Researcher: The target is the bacterial HTH-type transcriptional regulator CymR.

Target sequence: MFLTTRVRYGIRALIEIGINYNKQPVLLKVISKNQDLSLKYLDHIFTRLRTRGIIRKIKAKKGGYLLTKSPKEITLYDIIEALEGIGNIECLEDSRICPRTNHCGARVVWNRLNVKIIGVLKSITLEDFIKEHKKINKTKKSTGFSI

Starting minibinder sequence: GEEEEEERRRLLRELERLERRLERGEDMTLYEMLRSLVLLYDLLAGDLDRARRFLGRIREAVRRSDFDGFSFFYRAMDEVYDEGEEMIEEMARQ

A model of the two together, with the target as the first chain:
Amino acid sequence: MFLTTRVRYGIRALIEIGINYNKQPVLLKVISKNQDLSLKYLDHIFTRLRTRGIIRKIKAKKGGYLLTKSPKEITLYDIIEALEGIGNIECLEDSRICPRTNHCGARVVWNRLNVKIIGVLKSITLEDFIKEHKKINKTKKSTGFSI
Amino acid sequence: GEEEEEERRRLLRELERLERRLERGEDMTLYEMLRSLVLLYDLLAGDLDRARRFLGRIREAVRRSDFDGFSFFYRAMDEVYDEGEEMIEEMARQ
Repeated sequence: MFLTTRVRYGIRALIEIGINYNKQPVLLKVISKNQDLSLKYLDHIFTRLRTRGIIRKIKAKKGGYLLTKSPKEITLYDIIEALEGIGNIECLEDSRICPRTNHCGARVVWNRLNVKIIGVLKSITLEDFIKEHKKINKTKKSTGFSI
Repeated sequence: GEEEEEERRRLLRELERLERRLERGEDMTLYEMLRSLVLLYDLLAGDLDRARRFLGRIREAVRRSDFDGFSFFYRAMDEVYDEGEEMIEEMARQ
């Protein structure tokens, strides 16, 4: 699958923090309960997100986490880079992988695909995920008693 | 030569392993997916129909992923796969 389990769980946790942006810090145990994720696993994810400056930990007695910036400013690219790394994906220069090394046209076309993927990832934000999450929850509340 | 043929067979086995991982629904990083696409075009340039089928398998595997409720993401990724198919067509014209 393209989005790894770590990235998917990170997005679910970030939705919990971002849905009430600027109201109050969100505790790991609340996210763990709401999303059915272990505290240990969440702690590992949040260490990476904090290191990359996406979230910050509140040092007050109660603790908790906040976003460092608006959900509109946090892209899917930022989340994937924090949790998996992007690496160098422009072009493979290893001749063992490309037995016809004089086919520079193929490598240029592949660089185009890479740029397209990164562009799409940068166009998707945490706000997009929050908006879709709210739509899903409104639908579930409206149809809570199915006929 | 013999060394070049052995390296090509090794790369083909790697591509087949990635294909089986996709069919089983295993996690793949962005780097692994892009590497599989590069291997696909470099190894299968003489068989563009096979290249299209493999790209289609990647596309379908992403769509079947359990990331429900976020259809906007799958629609955006379709644009990437459409670009990939256009790239195959451009290679065929060269």

Modeller: Every structure and every effect on binding discussed here is a computational prediction, not a measurement.

Researcher: What happens in the first trial, with Gly25→Asp and Val80→Pro in the binder?

Modeller: Predicted binding is greatly reduced, and the variant cannot be placed reliably. Gly25, in a loop, only grazes the target's Met1, while Val80 in helix 4 rests against the target's Lys116, Ile117 and Val120. Proline lacks the backbone NH a helix needs, making it the likelier cause. The starting sequence remains the working design.

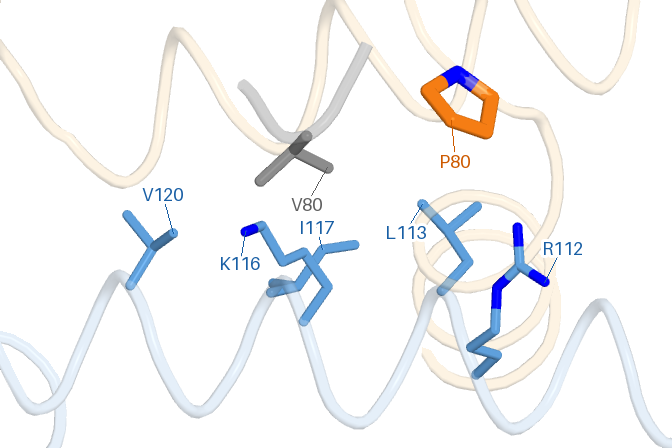
Val80→Pro overlaid on the earlier pose, with the old side chain gray, the new one orange, and target residues including Lys116, Ile117 and Val120 blue. In every panel, a dashed line is a polar contact in that particular model; only those that persist from model to model count as bonds in the text.

Researcher: And Leu34→Val with Phe70→Tyr?

Modeller: Predicted binding is reduced. In helix 2, the shorter valine exchanges the target's Ile89 and Ile117 for Leu92 and Trp110. At loop position 70, tyrosine keeps the target's Phe129 and Glu132 but trades Ile15 for His133 and Ile136. Either rearrangement could fit the hydrophobic surface less well.

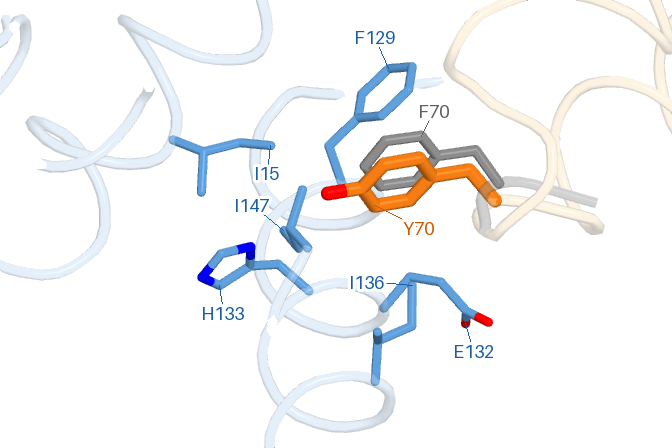
Phe70→Tyr with target Ile15, Phe129, Glu132, His133 and Ile136.

Researcher: What about Glu26→Arg and Asp42→Asn?

Modeller: These also reduce predicted binding. Loop residue 26 loses its backbone hydrogen bond to the target's Met1, while position 42 in helix 2 stays marginal. The binder shifts, and its Leu30 leaves the target's Phe2, suggesting a looser hold on the target's N-terminus.

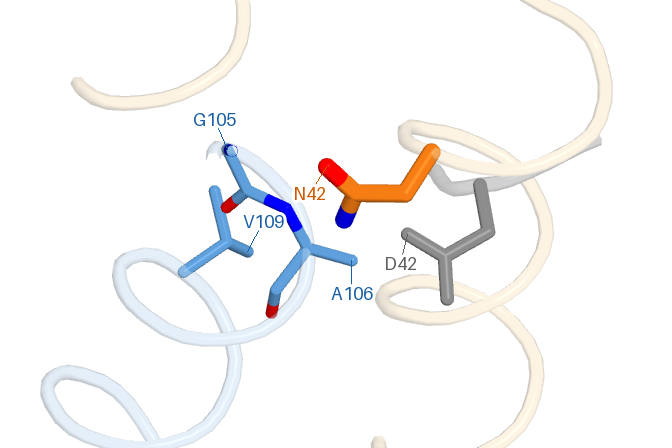
Asp42→Asn near target Gly105, Ala106 and Val109, with the old binder overlaid on the new pose.

Researcher: How do Met28→Thr and Leu39→Val fare?

Modeller: Predicted binding is improved, and this becomes the working design. Loop residue 28 keeps its backbone hydrogen bond to the target's Met1, and threonine's hydroxyl adds a bond to that residue's backbone. Position 39 in helix 2 has no lasting contact before or after. The added bond is a plausible explanation, though neither mutation appears alone.

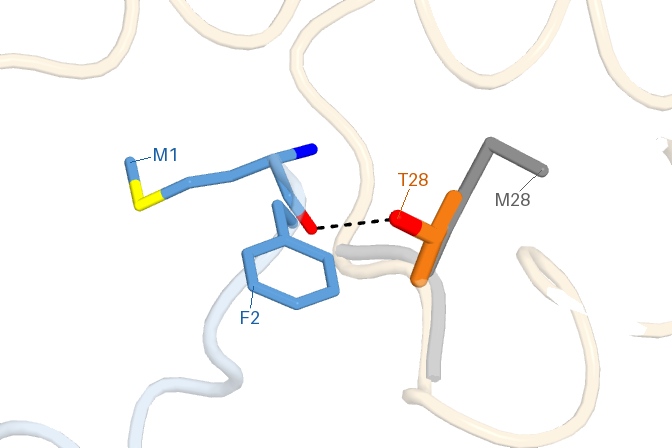
Met28→Thr beside target Met1 and Phe2.

Researcher: What follows from Phe72→Tyr and Phe73→Glu?

Modeller: Predicted binding is sharply reduced, with no dependable placement. In helix 4 of the working design, Phe72 lies against the target's Ile124, Asp128, Phe129 and Glu132, and Phe73 against Phe2, Leu3 and Leu76. Burying glutamate's charge among those last hydrophobic residues is probably costlier than adding tyrosine's hydroxyl.

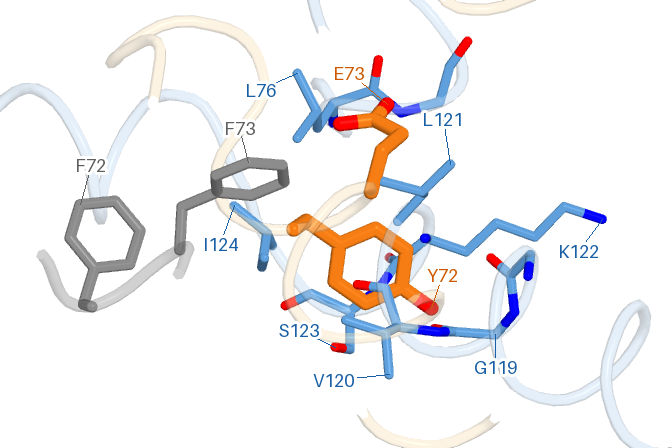
Phe72→Tyr and Phe73→Glu overlaid on the earlier pose, near target Leu76, Val120, Leu121 and Ile124.

Researcher: Suppose the mutations are Thr28→His and Gly69→Val.

Modeller: There is a large reduction in predicted binding, and the binder's position is uncertain. Histidine removes the hydroxyl that bonds to the target's Met1. Gly69 only skims the target's Glu132 and Ile136, but its loop may need a backbone shape that valine adopts poorly.

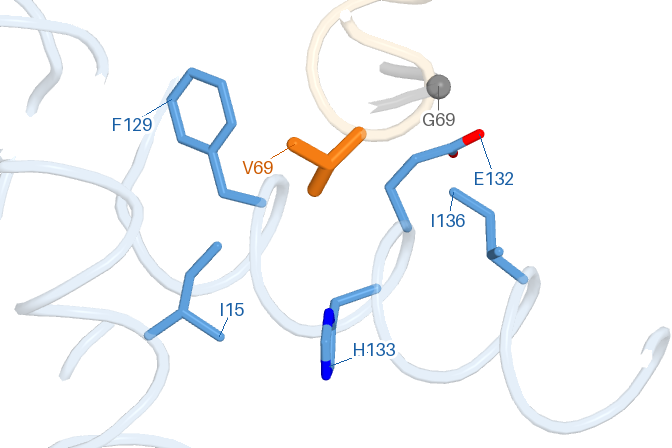
Gly69→Val near target Phe129, Glu132 and Ile136.

Researcher: What do Leu37→Pro and Phe72→Leu do?

Modeller: They leave predicted binding much reduced. Leu37 meets the target's Trp110, Leu113 and Asn114, whereas proline retains only Trp110 and may distort helix 2. Leucine at 72 keeps only the target's Asp128, losing the ring's hydrophobic partners Ile124 and Phe129.

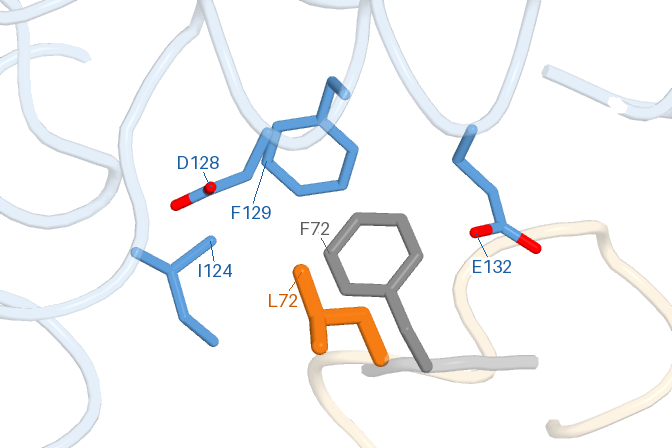
Phe72→Leu with target Ile124, Asp128, Phe129 and Glu132.

Researcher: How about Tyr31→Trp and Leu34→Ile, both in helix 2?

Modeller: Predicted binding is reduced. Tyr31 lies along the target's Asn88, Ile89 and Leu92, while tryptophan meets Ile86 and Gly87 instead. Isoleucine at 34 gains the target's Leu92 but loses Ile89, Ile117 and a backbone hydrogen bond to Asn114. Valine also lost those isoleucines, so branching next to the backbone may fit poorly here.

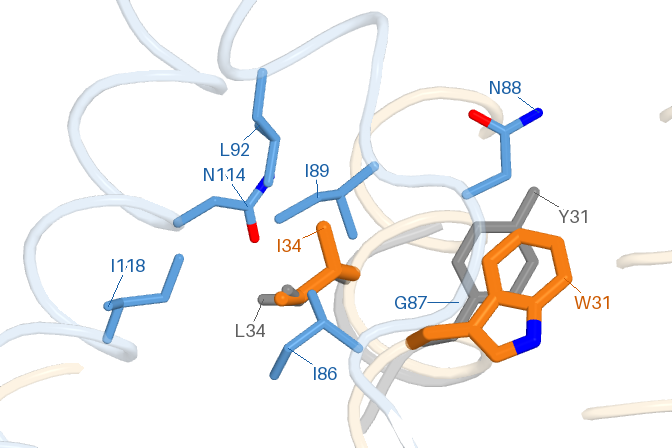
Tyr31→Trp and Leu34→Ile near target Ile86, Ile89, Leu92 and Asn114.

Researcher: And Leu37→Ala with Glu83→Phe?

Modeller: This pair reduces predicted binding. Alanine gives up leucine's contacts with the target's Leu113 and Asn114 and hardly reaches Trp110. In helix 4, phenylalanine lies against the target's Arg112 and Lys116 but cannot replace glutamate's salt bridge to Lys116. Binder residues 26 and 28 also lose their backbone pairing with Met1. Any of these losses could contribute.

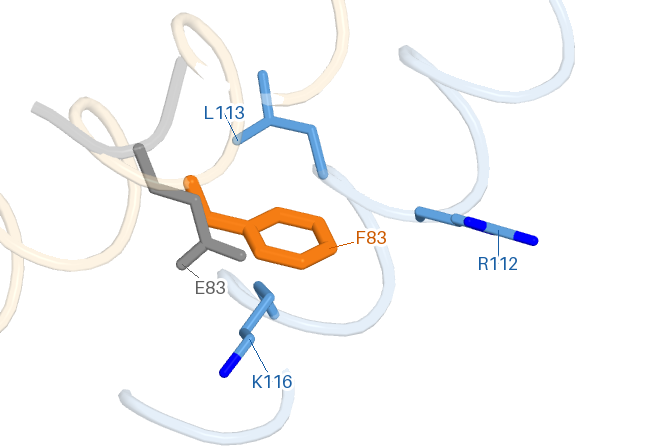
Glu83→Phe with target Arg112, Leu113 and Lys116.

Researcher: What comes of Tyr31→Gln and Phe67→Val?

Modeller: Predicted binding is improved, so both mutations join the working design. Their own contacts don't explain it: glutamine only brushes the target's Gly85, Asn88 and Ile89, and loop residue 67 gives up Leu3, Arg8, Ile11 and Phe129. However, the binder's Phe70 now reaches Leu3, and its Gly25 and Ser65 gain hydrogen bonds to the backbone of Met1 and Phe2, respectively. Removing bulk may let the target's N-terminus settle better.

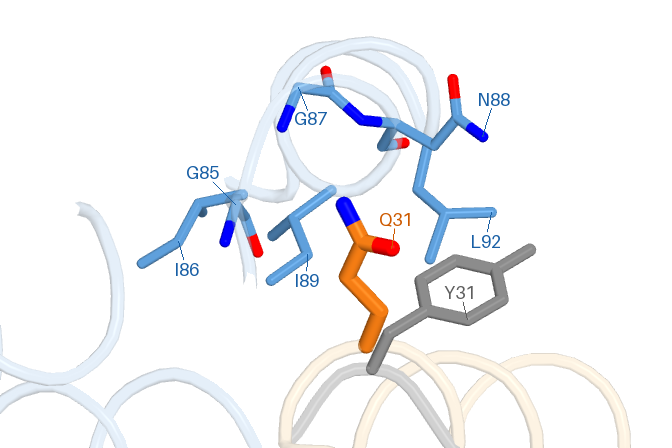
Tyr31→Gln near target Gly85, Asn88, Ile89 and Leu92.

Researcher: What is the effect of Leu30→Pro and Glu86→Arg?

Modeller: Predicted binding is strongly reduced. Leu30 in helix 2 nestles among the target's Phe2, Tyr77, Ile80, Ile89 and Leu121, while proline meets only Met1. The binder shifts and loses its backbone pairing with Met1. In helix 4, Glu86 has no persistent partner, but arginine brings a positive charge near the target's Lys116, probably adding repulsion.

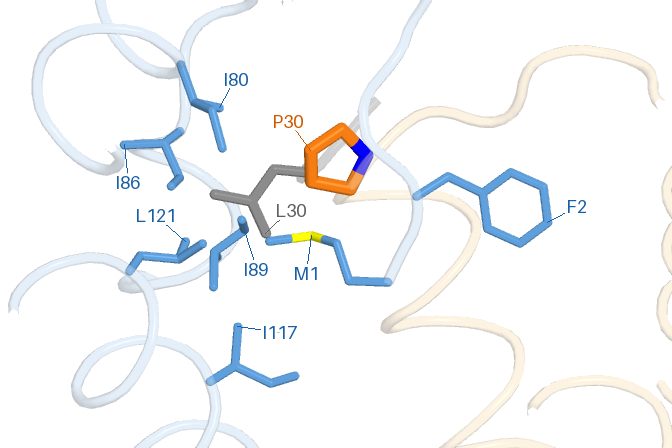
Leu30→Pro with target Met1, Phe2, Ile80, Ile89 and Leu121.

Researcher: What about Asp78→Glu and Met87→Leu in helix 4?

Modeller: Predicted binding is reduced. Position 78 stays clear of the target, and leucine at 87 meets the target's Val109 as methionine does. The binder's Glu83 no longer nestles against the target's Lys116, but otherwise the contacts offer little explanation.

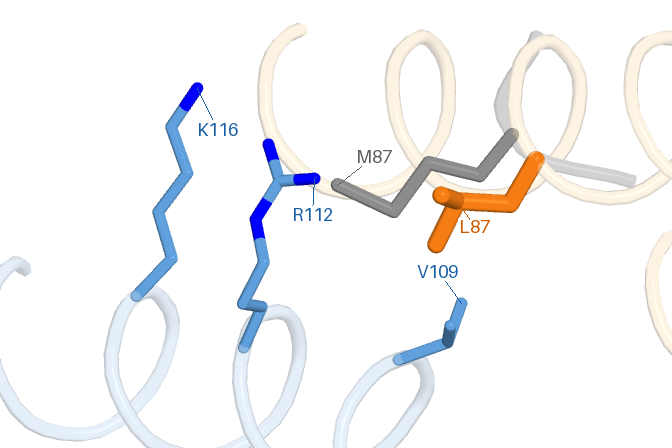
Met87→Leu near target Val109, Arg112 and Lys116.

Researcher: And Leu11→Tyr with Leu30→Pro?

Modeller: The reduction in predicted binding is large. Leu11 in helix 1 is outside the interface, and tyrosine merely grazes the target's Arg96. Proline at 30 keeps just a faint contact with the target's Phe2, and the binder shifts. Losing leucine's hydrophobic anchor again seems likely to matter.

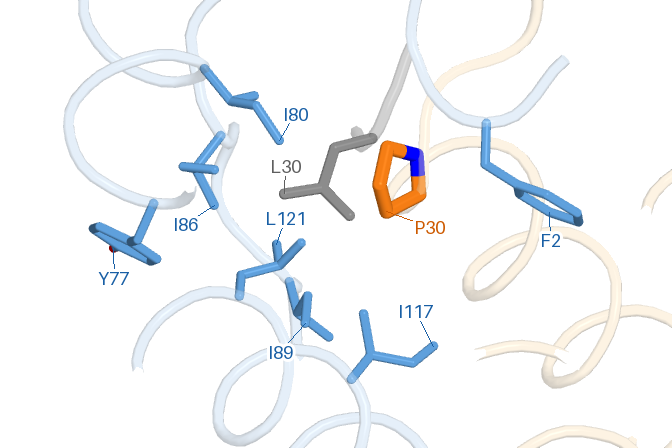
Leu30→Pro near target Phe2, Tyr77, Ile80 and Leu121.

Researcher: What if Leu11→Tyr comes with Val62→Phe?

Modeller: Predicted binding is again greatly reduced. Tyrosine scarcely reaches the target's Pro99. In helix 3, phenylalanine gains a contact with the target's Phe2 that valine lacks in the working design. Yet the binder moves, losing the bond from its Gly25 to Met1 and the salt bridge from its Asp42 to the target's Arg107. Either bulky ring might displace it.

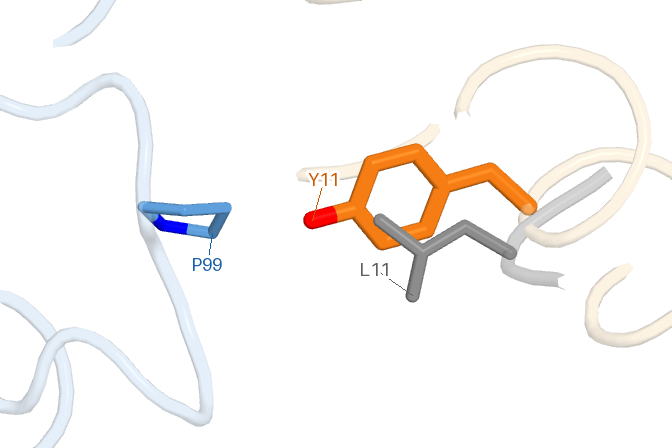
Leu11→Tyr near target Pro99, with the old binder overlaid on the new pose.

Researcher: How do Ser65→Met and Met91→Ala turn out?

Modeller: They reduce predicted binding substantially. Ser65 in helix 3 hydrogen-bonds to the backbone of the target's Phe2, while methionine offers only nonpolar contact there. Alanine at 91 in helix 4 loses the target's Val109. The binder shifts, perhaps because both ends of the interface are disturbed.

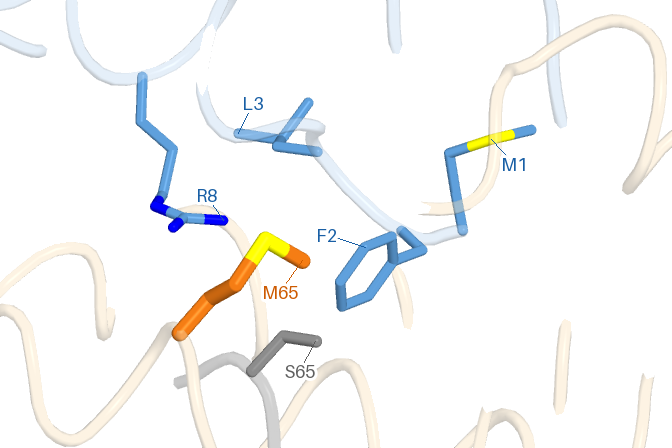
Ser65→Met with target Met1, Phe2, Leu3 and Arg8.

Researcher: What happens when Leu30→Pro accompanies Met87→Leu?

Modeller: Predicted binding is heavily reduced. Leucine at 87 adds the target's Arg112 and Leu113 to Val109, but proline keeps only Phe2 from Leu30's pocket, and the binder moves. Proline at 30 fares poorly with each companion mutation, which points to it as a cause.

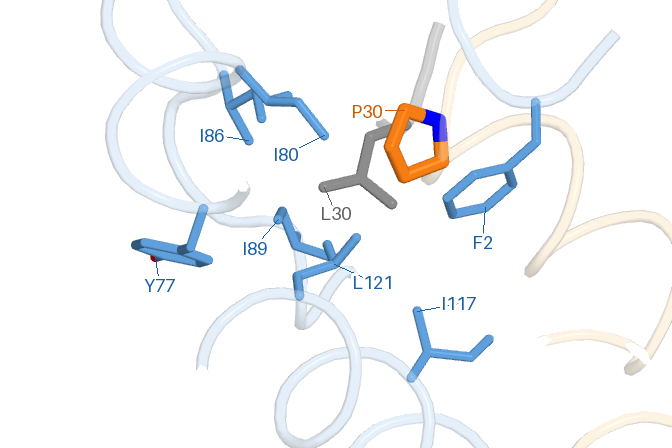
Leu30→Pro with target Phe2, Tyr77, Ile80, Ile89 and Leu121.

Researcher: And Glu26→Ser with Tyr41→Ile?

Modeller: These bring a steep reduction in predicted binding. In helix 2, isoleucine keeps tyrosine's partner, the target's Trp110, and adds Ala106 and Val109. But binder residues 25 and 26 lose their backbone bonds to Met1, and Ser65 loses its bond to Phe2. Arginine at 26 also lost the Met1 bond, so glutamate may help shape this loop.

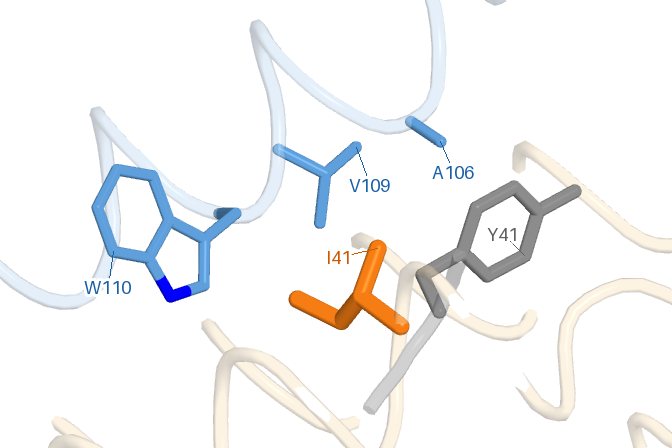
Tyr41→Ile beside target Ala106, Val109 and Trp110.

Researcher: What about Leu55→Pro and Gly84→Glu?

Modeller: Predicted binding is far reduced, and no trustworthy complex emerges. Leu55 rests against the target's Trp110, and proline could disrupt both that contact and helix 3. Gly84 in helix 4 just skims the target's Leu113, where a larger, charged side chain may not fit.

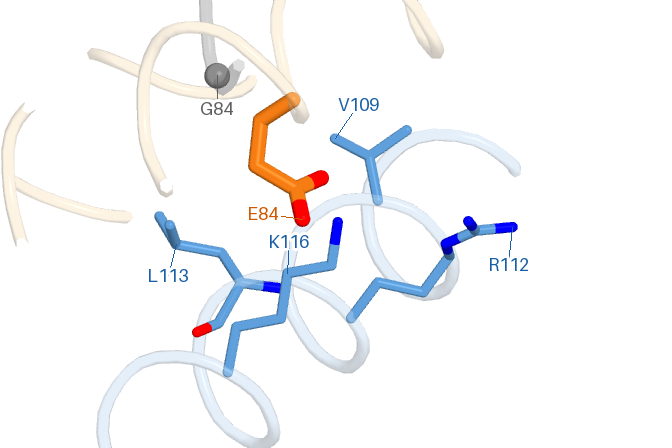
Gly84→Glu near target Val109, Arg112, Leu113 and Lys116.

Researcher: Which design is best overall?

Modeller: The one carrying Met28→Thr, Leu39→Val, Tyr31→Gln and Phe67→Val. Its predicted binding is greatly improved over the start, and its interface is modelled with confidence.

Its sequence is: GEEEEEERRRLLRELERLERRLERGEDTTLQEMLRSLVVLYDLLAGDLDRARRFLGRIREAVRRSDVDGFSFFYRAMDEVYDEGEEMIEEMARQ

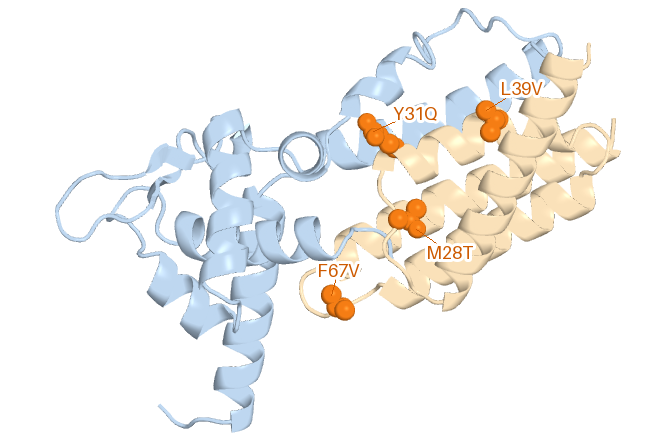
The final complex, with the target pale blue, the binder pale orange and side chains that differ from the start as orange spheres.

Researcher: What does this target want from a binder?

Modeller: The mutations come in pairs, so preferences at single positions are inferences. The predictions favor a hydrogen-bonded hold on the target's N-terminus: binder residues 25, 26 and 28 pair with the Met1 backbone, while Ser65 and Tyr74 bond to the backbone just beyond it. Glutamate suits position 26, and small hydroxyl side chains suit 28 and 65.

They also favor a broad hydrophobic face. The binder's Leu30 and Phe73 meet the target's Phe2 and Leu121, Leu34 reaches Ile89 and Ile117, and Phe70 and Phe72 cover Phe129. Its Leu37, Tyr41 and Leu55 gather around the target's Trp110, with Met87 and Met91 on Val109. At the edges, acidic Asp42 and Glu83 complement the target's Arg107 and Lys116.

The predictions argue against proline in the binder's helices, charge at 73, positive charge near the target's Lys116, valine or isoleucine at 34, and larger residues replacing Gly69 or Gly84. Extra contact alone is not enough: they favor the smaller Gln31 and Val67 together, in a design that keeps its hold on the target's N-terminus.